# Nanobody edits at the thimet oligopeptidase 1 interface

The target was thimet oligopeptidase 1 from Osteoglossocephalai.

Target sequence: MCALRVVCRTRCRFSRHYLRMTIPRVSVPARASSQAGNPLRWDLSPDDIRTKTGILISRIKKVYDDVGSVNIENVSAENTLKALADAKLDYASSRHILDFPQYVCPNKEVRLASTEADKKLSEFDVDLSMREDMFRRLTVLQTKLEDNLSPEEKRFLDRLVRLGQRKGLHLSKDKQEAPT

Starting nanobody, numbered sequentially: EVQLQASGGGFVQPGGSLRLSCAASGYTSSDYPVGWFRQAPGKEREFVSAIMVGFVTPTYYADSVKGRFTISRDNSKNTVYLQMNSLRAEDTATYYCAPLDRERKPFLLEDDDYWGQGTQVTVSS

Modelled complex:
């Protein structure tokens, strides 16, 4: 069991390449806080890490499945872009407690479970990035909607589409058009 | 493979300040998370602080150093800094920095050959 306590100080800076529309800027507080709900918990057992990893994957997969099943005619910023952005923020913030202990926990069994979790999460990252159903909805949104997206939202959408194009998802359009 | 070198250690009085540097030799250090660790004589190596990479770049601190130490990165110099303020006798240790590469294995803490020479910090009295 990891007994090390870690206080997370998060400062998210926008760059033109990594703008996430829902990531707040977090100022580093000058004072330490004993506030209930300290954002990082380091007392997870190896089994806790394994269980929470599965729960996180299932939760994020469900959001992607929901977005990926939106009827093309009904694609909107709310049911596609905002839903995806919220899921990516949840995923990024929730995985820290699972994949960080591998570097810092004195307990070897916790480190090994955390490394296993990181591997599963990295494999899941690839699965998410290769979803043609998601890419199709993002490209429809991009061509259909410029109306009320903030500059940050537009950059986020454009980035996601470019990443999918680099993976060749635009070349799969014949497969996406097949009645399947 | 990224190689990191810690420097900037020295002697300081209690309550004093010191700034450690962790510099990459070669390219691409800005794409790796970096961790600071320390080892006092007769003790196991312990985590001090980390700075991550990616679209979310959080920093982490061990409870023993929170509020006193600040980790930062200067991408123009490929260097990570550890600013240490309000130093105490128990901060005396050899300080090491290392990449926290996801392709590295969970035995980083156990691999003595991995850590290199480190830089000595001595807080007198």
């Amino acid at each position: 069991m990891c007994a090390l306590r870690v206080v997370c100080r998060t400062r998210c800076r926008f760059s033109r390449h990594y703008l996430r529309m829902t990531i707040p800027r977090v100022s580093v507080p000058a004072r330490a806080s004993s506030q209930a709900g300290n954002p990082l918990r380091w007392d997870l057992s190896p089994d806790d890490i394994r269980t929470k990893t599965g729960i996180l994957i299932s939760r994020i997969k469900k959001v992607y499945d929901d977005v990926g099943s939106v009827n093309i005619e009904n694609v909107s910023a709310e049911n596609t872009l905002k839903a995806l952005a919220d899921a990516k923020l949840d995923y990024a913030s929730s995985r820290h407690i699972l994949d960080f202990p591998q570097y810092v926990c004195p307990n070897k069994e916790v480190r090994l479970a955390s490394t296993e979790a990181d591997k599963k999460l990295s494999e899941f990252d690839v699965d998410l990035s290769m979803r043609e159903d998601m890419f199709r909805r993002l490209t429809v949104l991009q061509t259909k909607l410029e109306d009320n997206l903030s500059p940050e939202e537009k950059r986020f959408l454009d980035r996601l589409v470019r990443l999918g194009q680099r993976k060749g998802l635009h070349l799969s359009k014949d497969k996406q058009e097949a009645p399947t | 493979e990224v190689q990191l070198q810690a420097s900037g250690g020295g002697f300081v009085q209690p309550g004093g300040s010191l700034r450690l540097s962790c510099a990459a030799s070669g390219y691409t250090s800005s794409d790796y998370p970096v961790g600071w660790f320390r080892q006092a004589p007769g003790k196991e190596r312990e985590f001090v602080s980390a700075i991550m990479v990616g679209f979310v770049t959080p920093t982490y601190y061990a409870d023993s150093v929170k509020g006193r130490f600040t980790i930062s990165r200067d991408n123009s110099k490929n260097t990570v800094y550890l600013q240490m303020n309000s130093l105490r006798a128990e901060d005396t240790a050899t300080y090491y920095c290392a990449p926290l590469d996801r392709e590295r294995k969970p035995f980083l803490l156990e691999d003595d050959d991995y850590w290199g020479q480190g830089t000595q910090v001595t807080v007198s009295s």

All structures and outcomes here are computed predictions, untested by experiment.

## The CDR2 and CDR3 loops

The first variant carried V56L+L100I+L109N. In the starting binder, which served as the initial reference, V56 touched target I23 and A92, L100 touched target Y103, and L109 touched target V104 and R111. The predicted call was no difference, and the reference was kept. In a different pose, L56 met target L89 and S93, I100 met target F100 and Y103, and N109 had no steady partner. Gains and losses may have balanced.

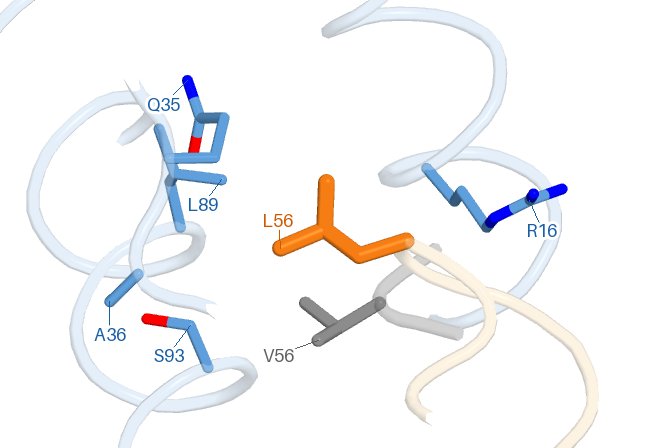
V56L near target L89 and S93, with the old binder overlaid on the new pose (old side chain gray, new orange, target blue). Only one of the repeated predictions is pictured each time, with dashes for its possible hydrogen bonds; the text goes by what most predictions agree on, which may be fewer bonds.

T57I+L100P+R102K+D111N changed binder L100, beside target Y103, and R102, salt-bridged to target D118, plus two residues without steady contacts. The computed verdict was destabilizing for binding. No reliable pose emerged, though proline may have restricted the CDR3 backbone unfavorably.

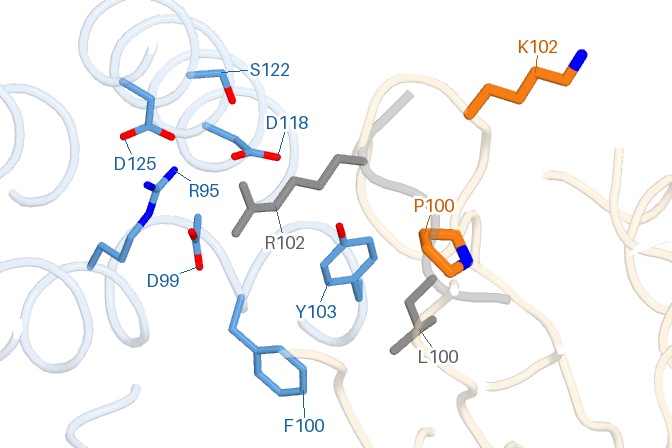
R102K and L100P, overlaid on the earlier pose, near target Y103 and D118.

F55Y+V56Y+P58T+E110K replaced binder F55, which grazed target Y18, I23 and A92, and its neighbor V56. It also altered P58, against target H96, and E110, paired with target R111. The edits appeared to have no effect on predicted binding and were dropped. In a new pose, Y55 reached target F156 and Y56 reached target K88 and L89, perhaps offsetting the lost salt bridge and fainter H96 contact.

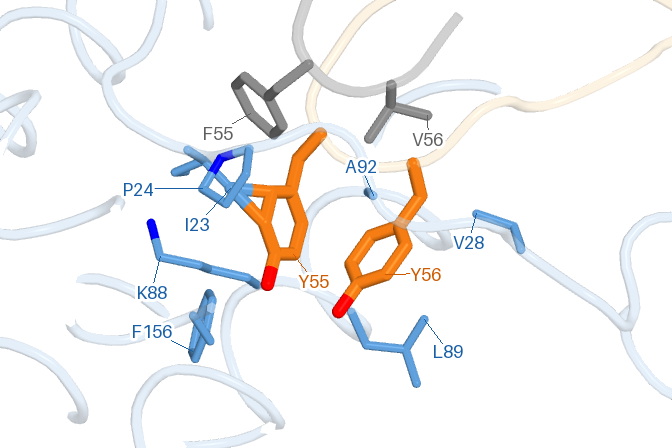
F55Y and V56Y near target K88, L89 and F156.

P58H+T59Y+L100W+D101L altered the binder's contacts with target H96 (P58) and Y103 (L100), along with two unengaged residues. This variant underperformed the reference in modelled binding. It could not be placed confidently, so crowding by the larger rings was only a possible cause.

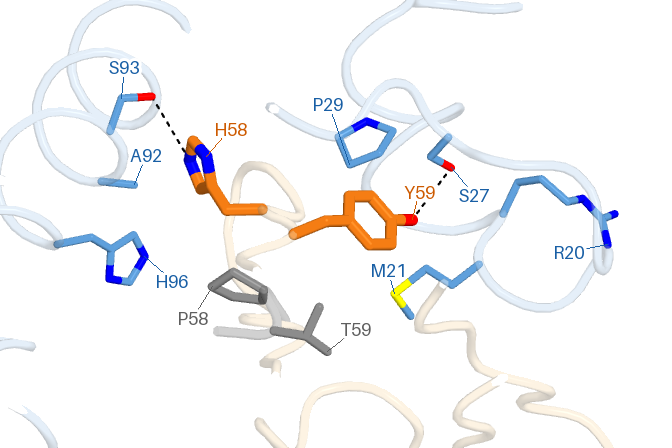
P58H and T59Y near target S93 and H96.

In A50M+L100K+L108W+L109A, binder A50 had rested on target F100, L100 and more faintly L108 on target Y103, and L109 on target V104 and R111. The predicted call was worse. The pose was uncertain, but added bulk at 50 or charge at 100 may have suited this aromatic patch poorly.

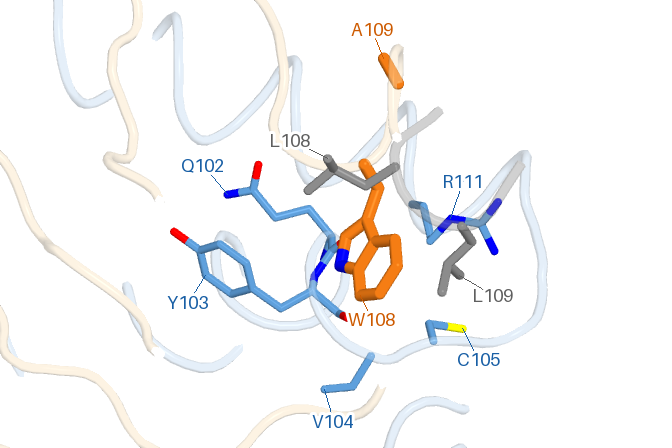
L108W and L109A near target Y103, V104 and R111.

F55Y+R102Y+P106H changed the binder's lightly engaged F55, its salt-bridging R102, and P106, which touched target L112 and T115 and made a backbone hydrogen bond to target R111. The edits were computed to destabilize binding. No dependable pose resulted, but tyrosine lacks the charge that had complemented target D118, a plausible cost.

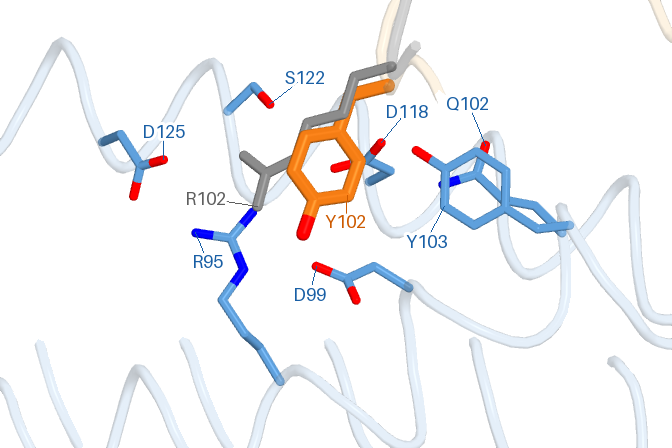
R102Y, overlaid on the earlier pose, near target D118 and S122.

## CDR2 and its surroundings

Of the binder residues changed by V34I+T57V+P58L+T59E, only P58 had a steady contact, with target H96. The edits appeared to improve predicted binding, and this variant became the reference. The pose shifted, and L58 lay against target C8 and H96. Binder F55, V57 and E59 formed backbone hydrogen bonds with target R11, R9 and V7, respectively, and E59 also salt-bridged R9. This strand-like pairing or the larger nonpolar side chain at 58 may have helped, although no edit was isolated.

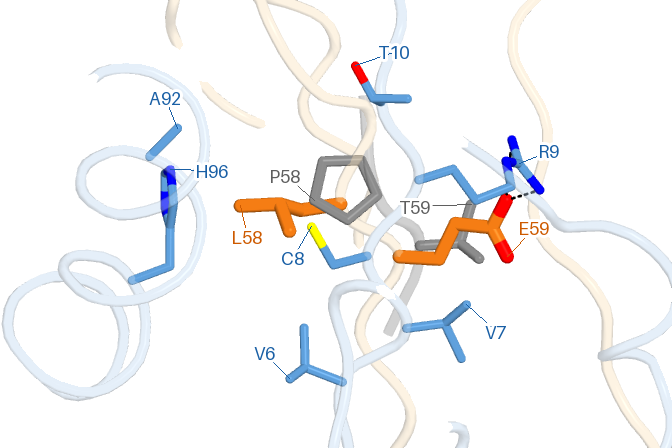
P58L and T59E near target V7, C8, R9 and H96.

V56A+R102L+K105V+F107R followed. Binder V56 had touched target C8 through T10 and A92, and R102 had hydrogen-bonded to target S122. Binder K105 had engaged target Q102, Y103 and D118, while F107 lay against target K108. The variant fell far below the reference in modelled binding and lacked a reliable pose. Removing two positive charges near target D118 may have contributed.

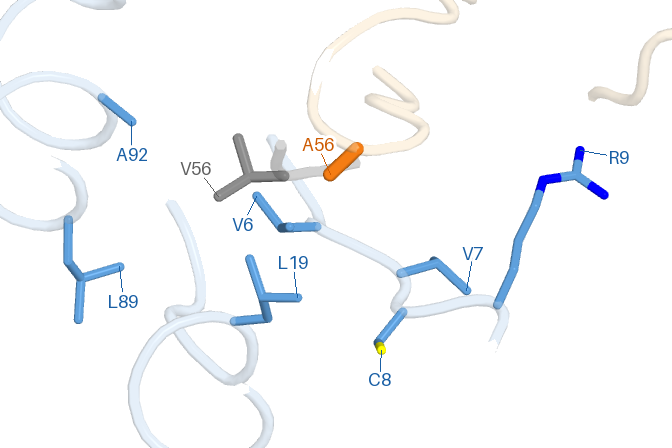
V56A near target C8, R9 and A92.

F55G+V57T+E59T+L109I edited the three backbone-paired binder residues and L109, which touched target V104. The F55 ring had also lain among target C12, K88, L89 and F156. The predicted call was far worse. No pose was trustworthy, but glycine plausibly sacrificed that packing and loosened the loop.

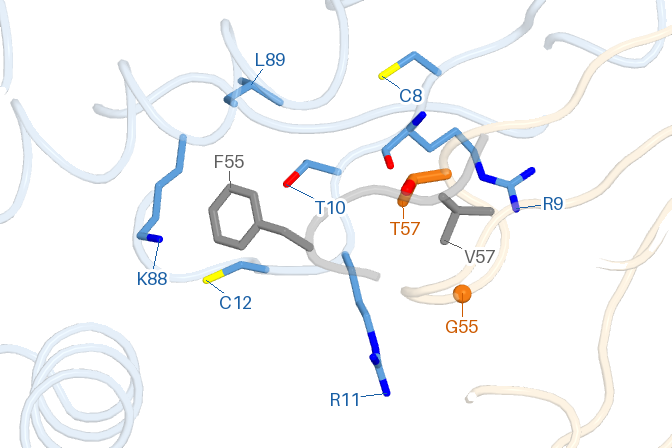
F55G and V57T, overlaid on the earlier pose, near target R9, R11 and L89.

F55I+E59N+P106H replaced the same ring, the binder's acidic partner for target R9, and its proline against target R111 and L112. The computed verdict was strongly destabilizing for binding. Without a dependable pose, the lost charge could not be distinguished from altered loop shape as a cause.

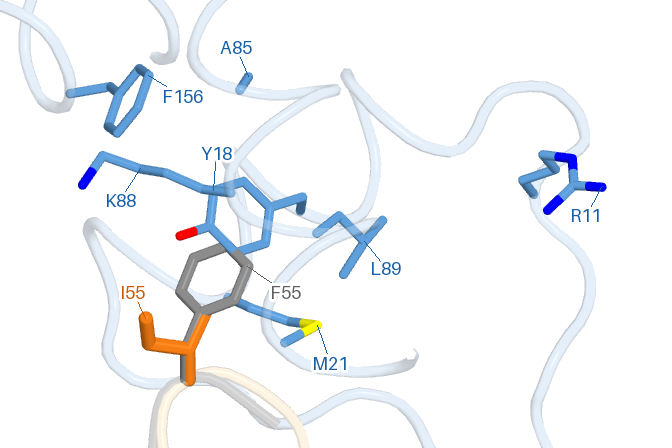
F55I near target K88, L89 and F156.

G54S+F55L+L109S changed binder G54, which grazed target R11, together with the F55 ring and L109, beside target V104. The edits appeared to improve predicted binding and were carried into the new reference. In a shifted pose, S54 brushed target H96, L55 kept target K88 and L89, and S109 had no steady partner. These reduced contacts did not explain the gain. Repositioning of CDR3 may have mattered, since binder R102 now lay against target D118 and K105 hydrogen-bonded to target T115, although R102 also approached the like-charged target R95.

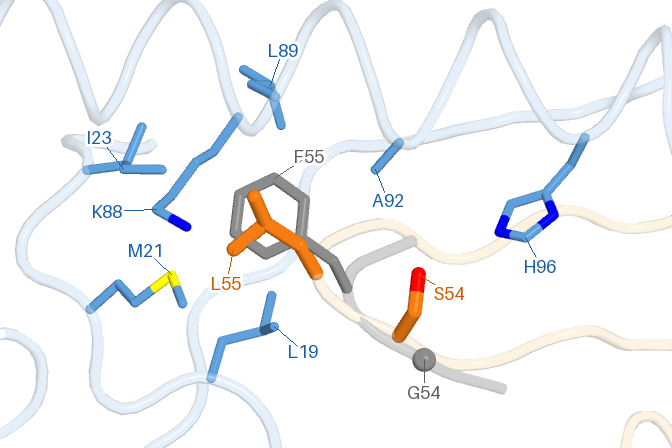
F55L and G54S near target K88, L89 and H96.

## The helical surface around target H96 and Y103

In A50Q+V53A+V56L+F107I, binder A50 had touched target F100, V56 target A92, and F107 target Y103 through P106 and R111; V53 had no steady partner. The variant greatly underperformed the reference in modelled binding. Its pose was unresolved, but as with A50M, a longer side chain may not have fitted against target F100.

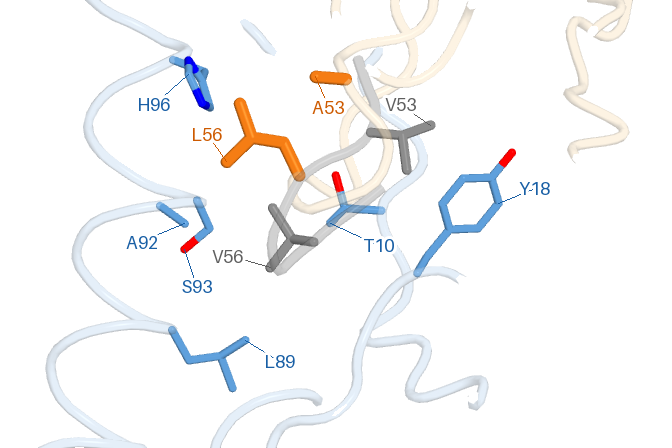
V56L and V53A, overlaid on the earlier pose, near target L89, A92 and H96.

M52Y+V56L+L100H+P106M altered the binder's contacts with target H96 (M52), A92 (V56), F100 (L100) and Y103 (L100 and P106). The predicted call was far worse. No convincing pose was found, and the bulkier or more polar replacements may have disturbed nonpolar packing.

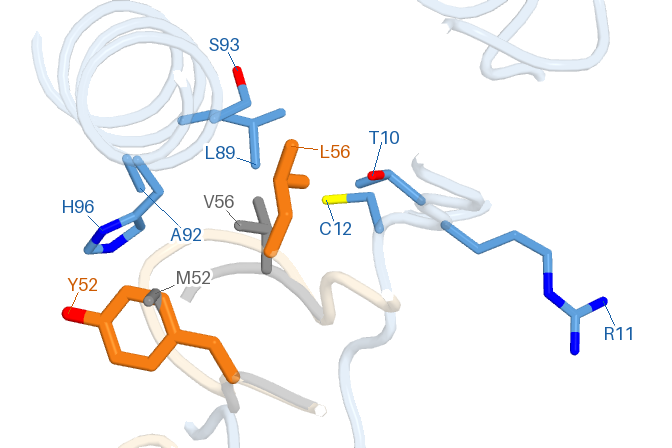
V56L and M52Y, overlaid on the earlier pose, near target A92 and H96.

In M52T+L58I+E59T+R102K, binder M52 and L58 had touched target H96, with L58 also reaching C8, while E59 and R102 had salt-bridged target R9 and D118. The edits were computed to destabilize binding strongly. After a pose shift, T52 and I58 still met target H96, and K102 bridged target D118 and hydrogen-bonded to S122. The contacts with target C8 and R9 were lost. Those losses or the shorter side chains at 52 and 102 might have mattered, but the contacts did not settle the cause.

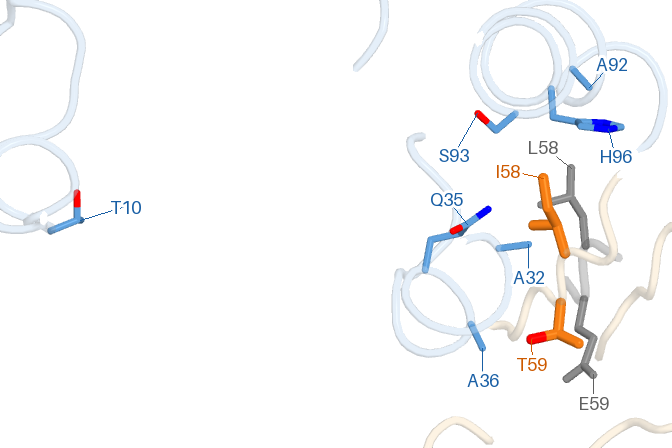
L58I and E59T near target S93 and H96.

P33N+L55F+L58I+D101F changed binder L55, on target K88 and L89, and L58, on target C8 and H96. Binder D101 had only grazed target Y103, and P33 had no steady contact. The edits appeared to improve predicted binding, making this variant the reference. The pose shifted, F55 regained target F156, and I58 kept target H96, while N33 and F101 added no contacts. Binder M52 moved onto target F100 and Y103, and R102 left target R95 and gained T115. Better aromatic packing and less repulsion may have contributed. Because L58I also occurred in the preceding variant, it alone explained neither result.

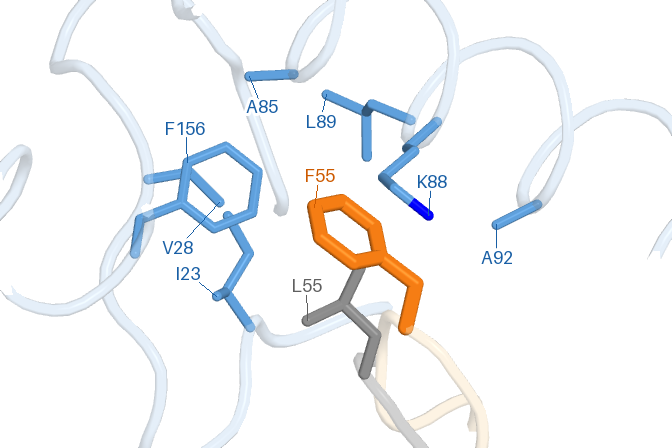
L55F near target K88, L89 and F156.

## CDR3 beside target Y103 and D118

E59D+L100V+F101P+R102Y replaced binder R102, which had engaged target T115, D118, K119 and S122. Binder L100 and, faintly, F101 had touched target Y103, whereas E59 no longer had a steady partner. The variant fell far short of the reference in modelled binding. It had no reliable pose, and losing arginine's salt bridge was one likely contributor.

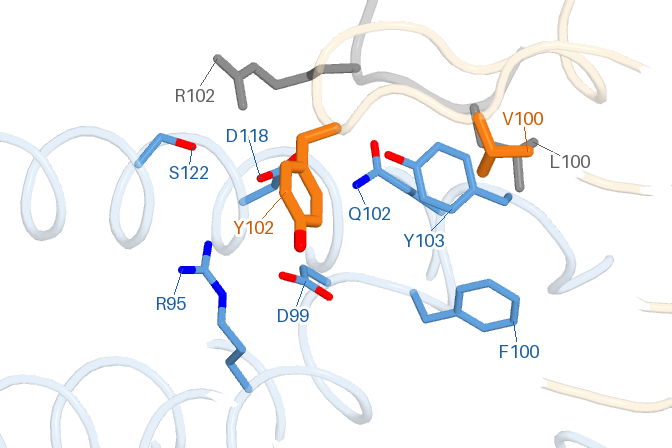
R102Y and L100V, overlaid on the earlier pose, near target Y103, D118 and S122.

L100S+R102P+F107I removed the same arginine, the binder's leucine on target Y103, and its ring against target Y103, V104 and R111. The predicted call was far worse. The binder could not be placed confidently, possibly because CDR3 lost charge pairing and nonpolar surface together.

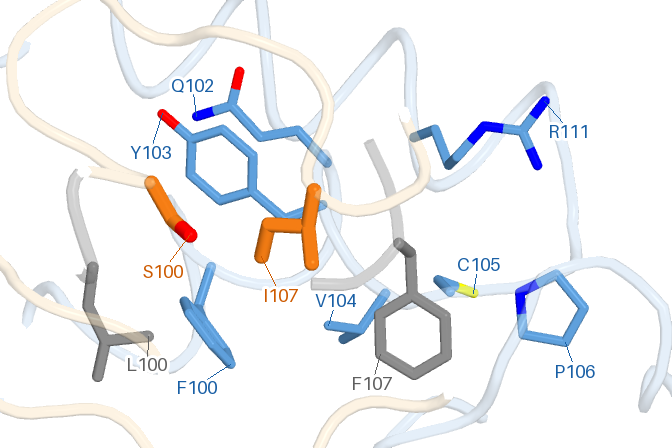
F107I and L100S near target Y103, V104 and R111.

## The final interface

The best design was the reference established by P33N+L55F+L58I+D101F. Relative to the start it carried P33N+V34I+G54S+T57V+P58I+T59E+D101F+L109S, and its predicted binding was far better.

Final sequence: EVQLQASGGGFVQPGGSLRLSCAASGYTSSDYNIGWFRQAPGKEREFVSAIMVSFVVIEYYADSVKGRFTISRDNSKNTVYLQMNSLRAEDTATYYCAPLFRERKPFLSEDDDYWGQGTQVTVSS

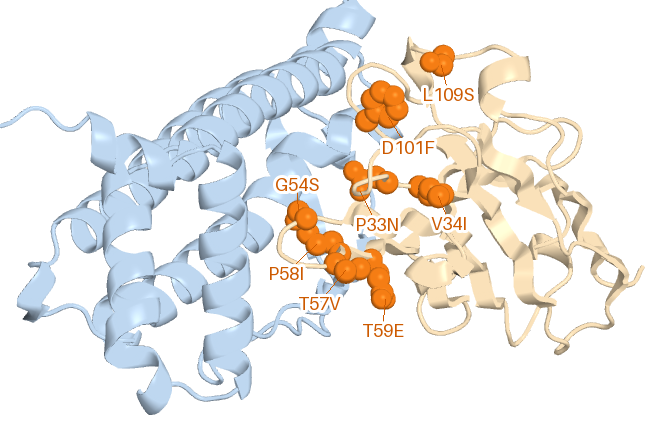
The final complex, with the target pale blue, the binder pale orange, and side chains differing from the start as orange spheres.

The predictions favored nonpolar and aromatic coverage of target H96, F100, Y103 and V104, supplied by binder F47, A50, M52, I58, Y60, L100 and F107. At binder position 55, phenylalanine or leucine suited target K88 and L89, with the ring also reaching F156, while binder V56 covered target A92. Long, positive side chains suited the polar edge, where binder R102 paired with target D118 and S122, and K105 hydrogen-bonded to target Q102 and T115. The backbone pairing with the target's N-terminal segment was absent from the final interface.

Since edits always came in groups, preferences at single positions remained inferences. The predictions favored keeping binder position 50 small, position 100 as leucine or isoleucine, and position 106 as proline. They disfavored every variant that replaced R102, even with lysine.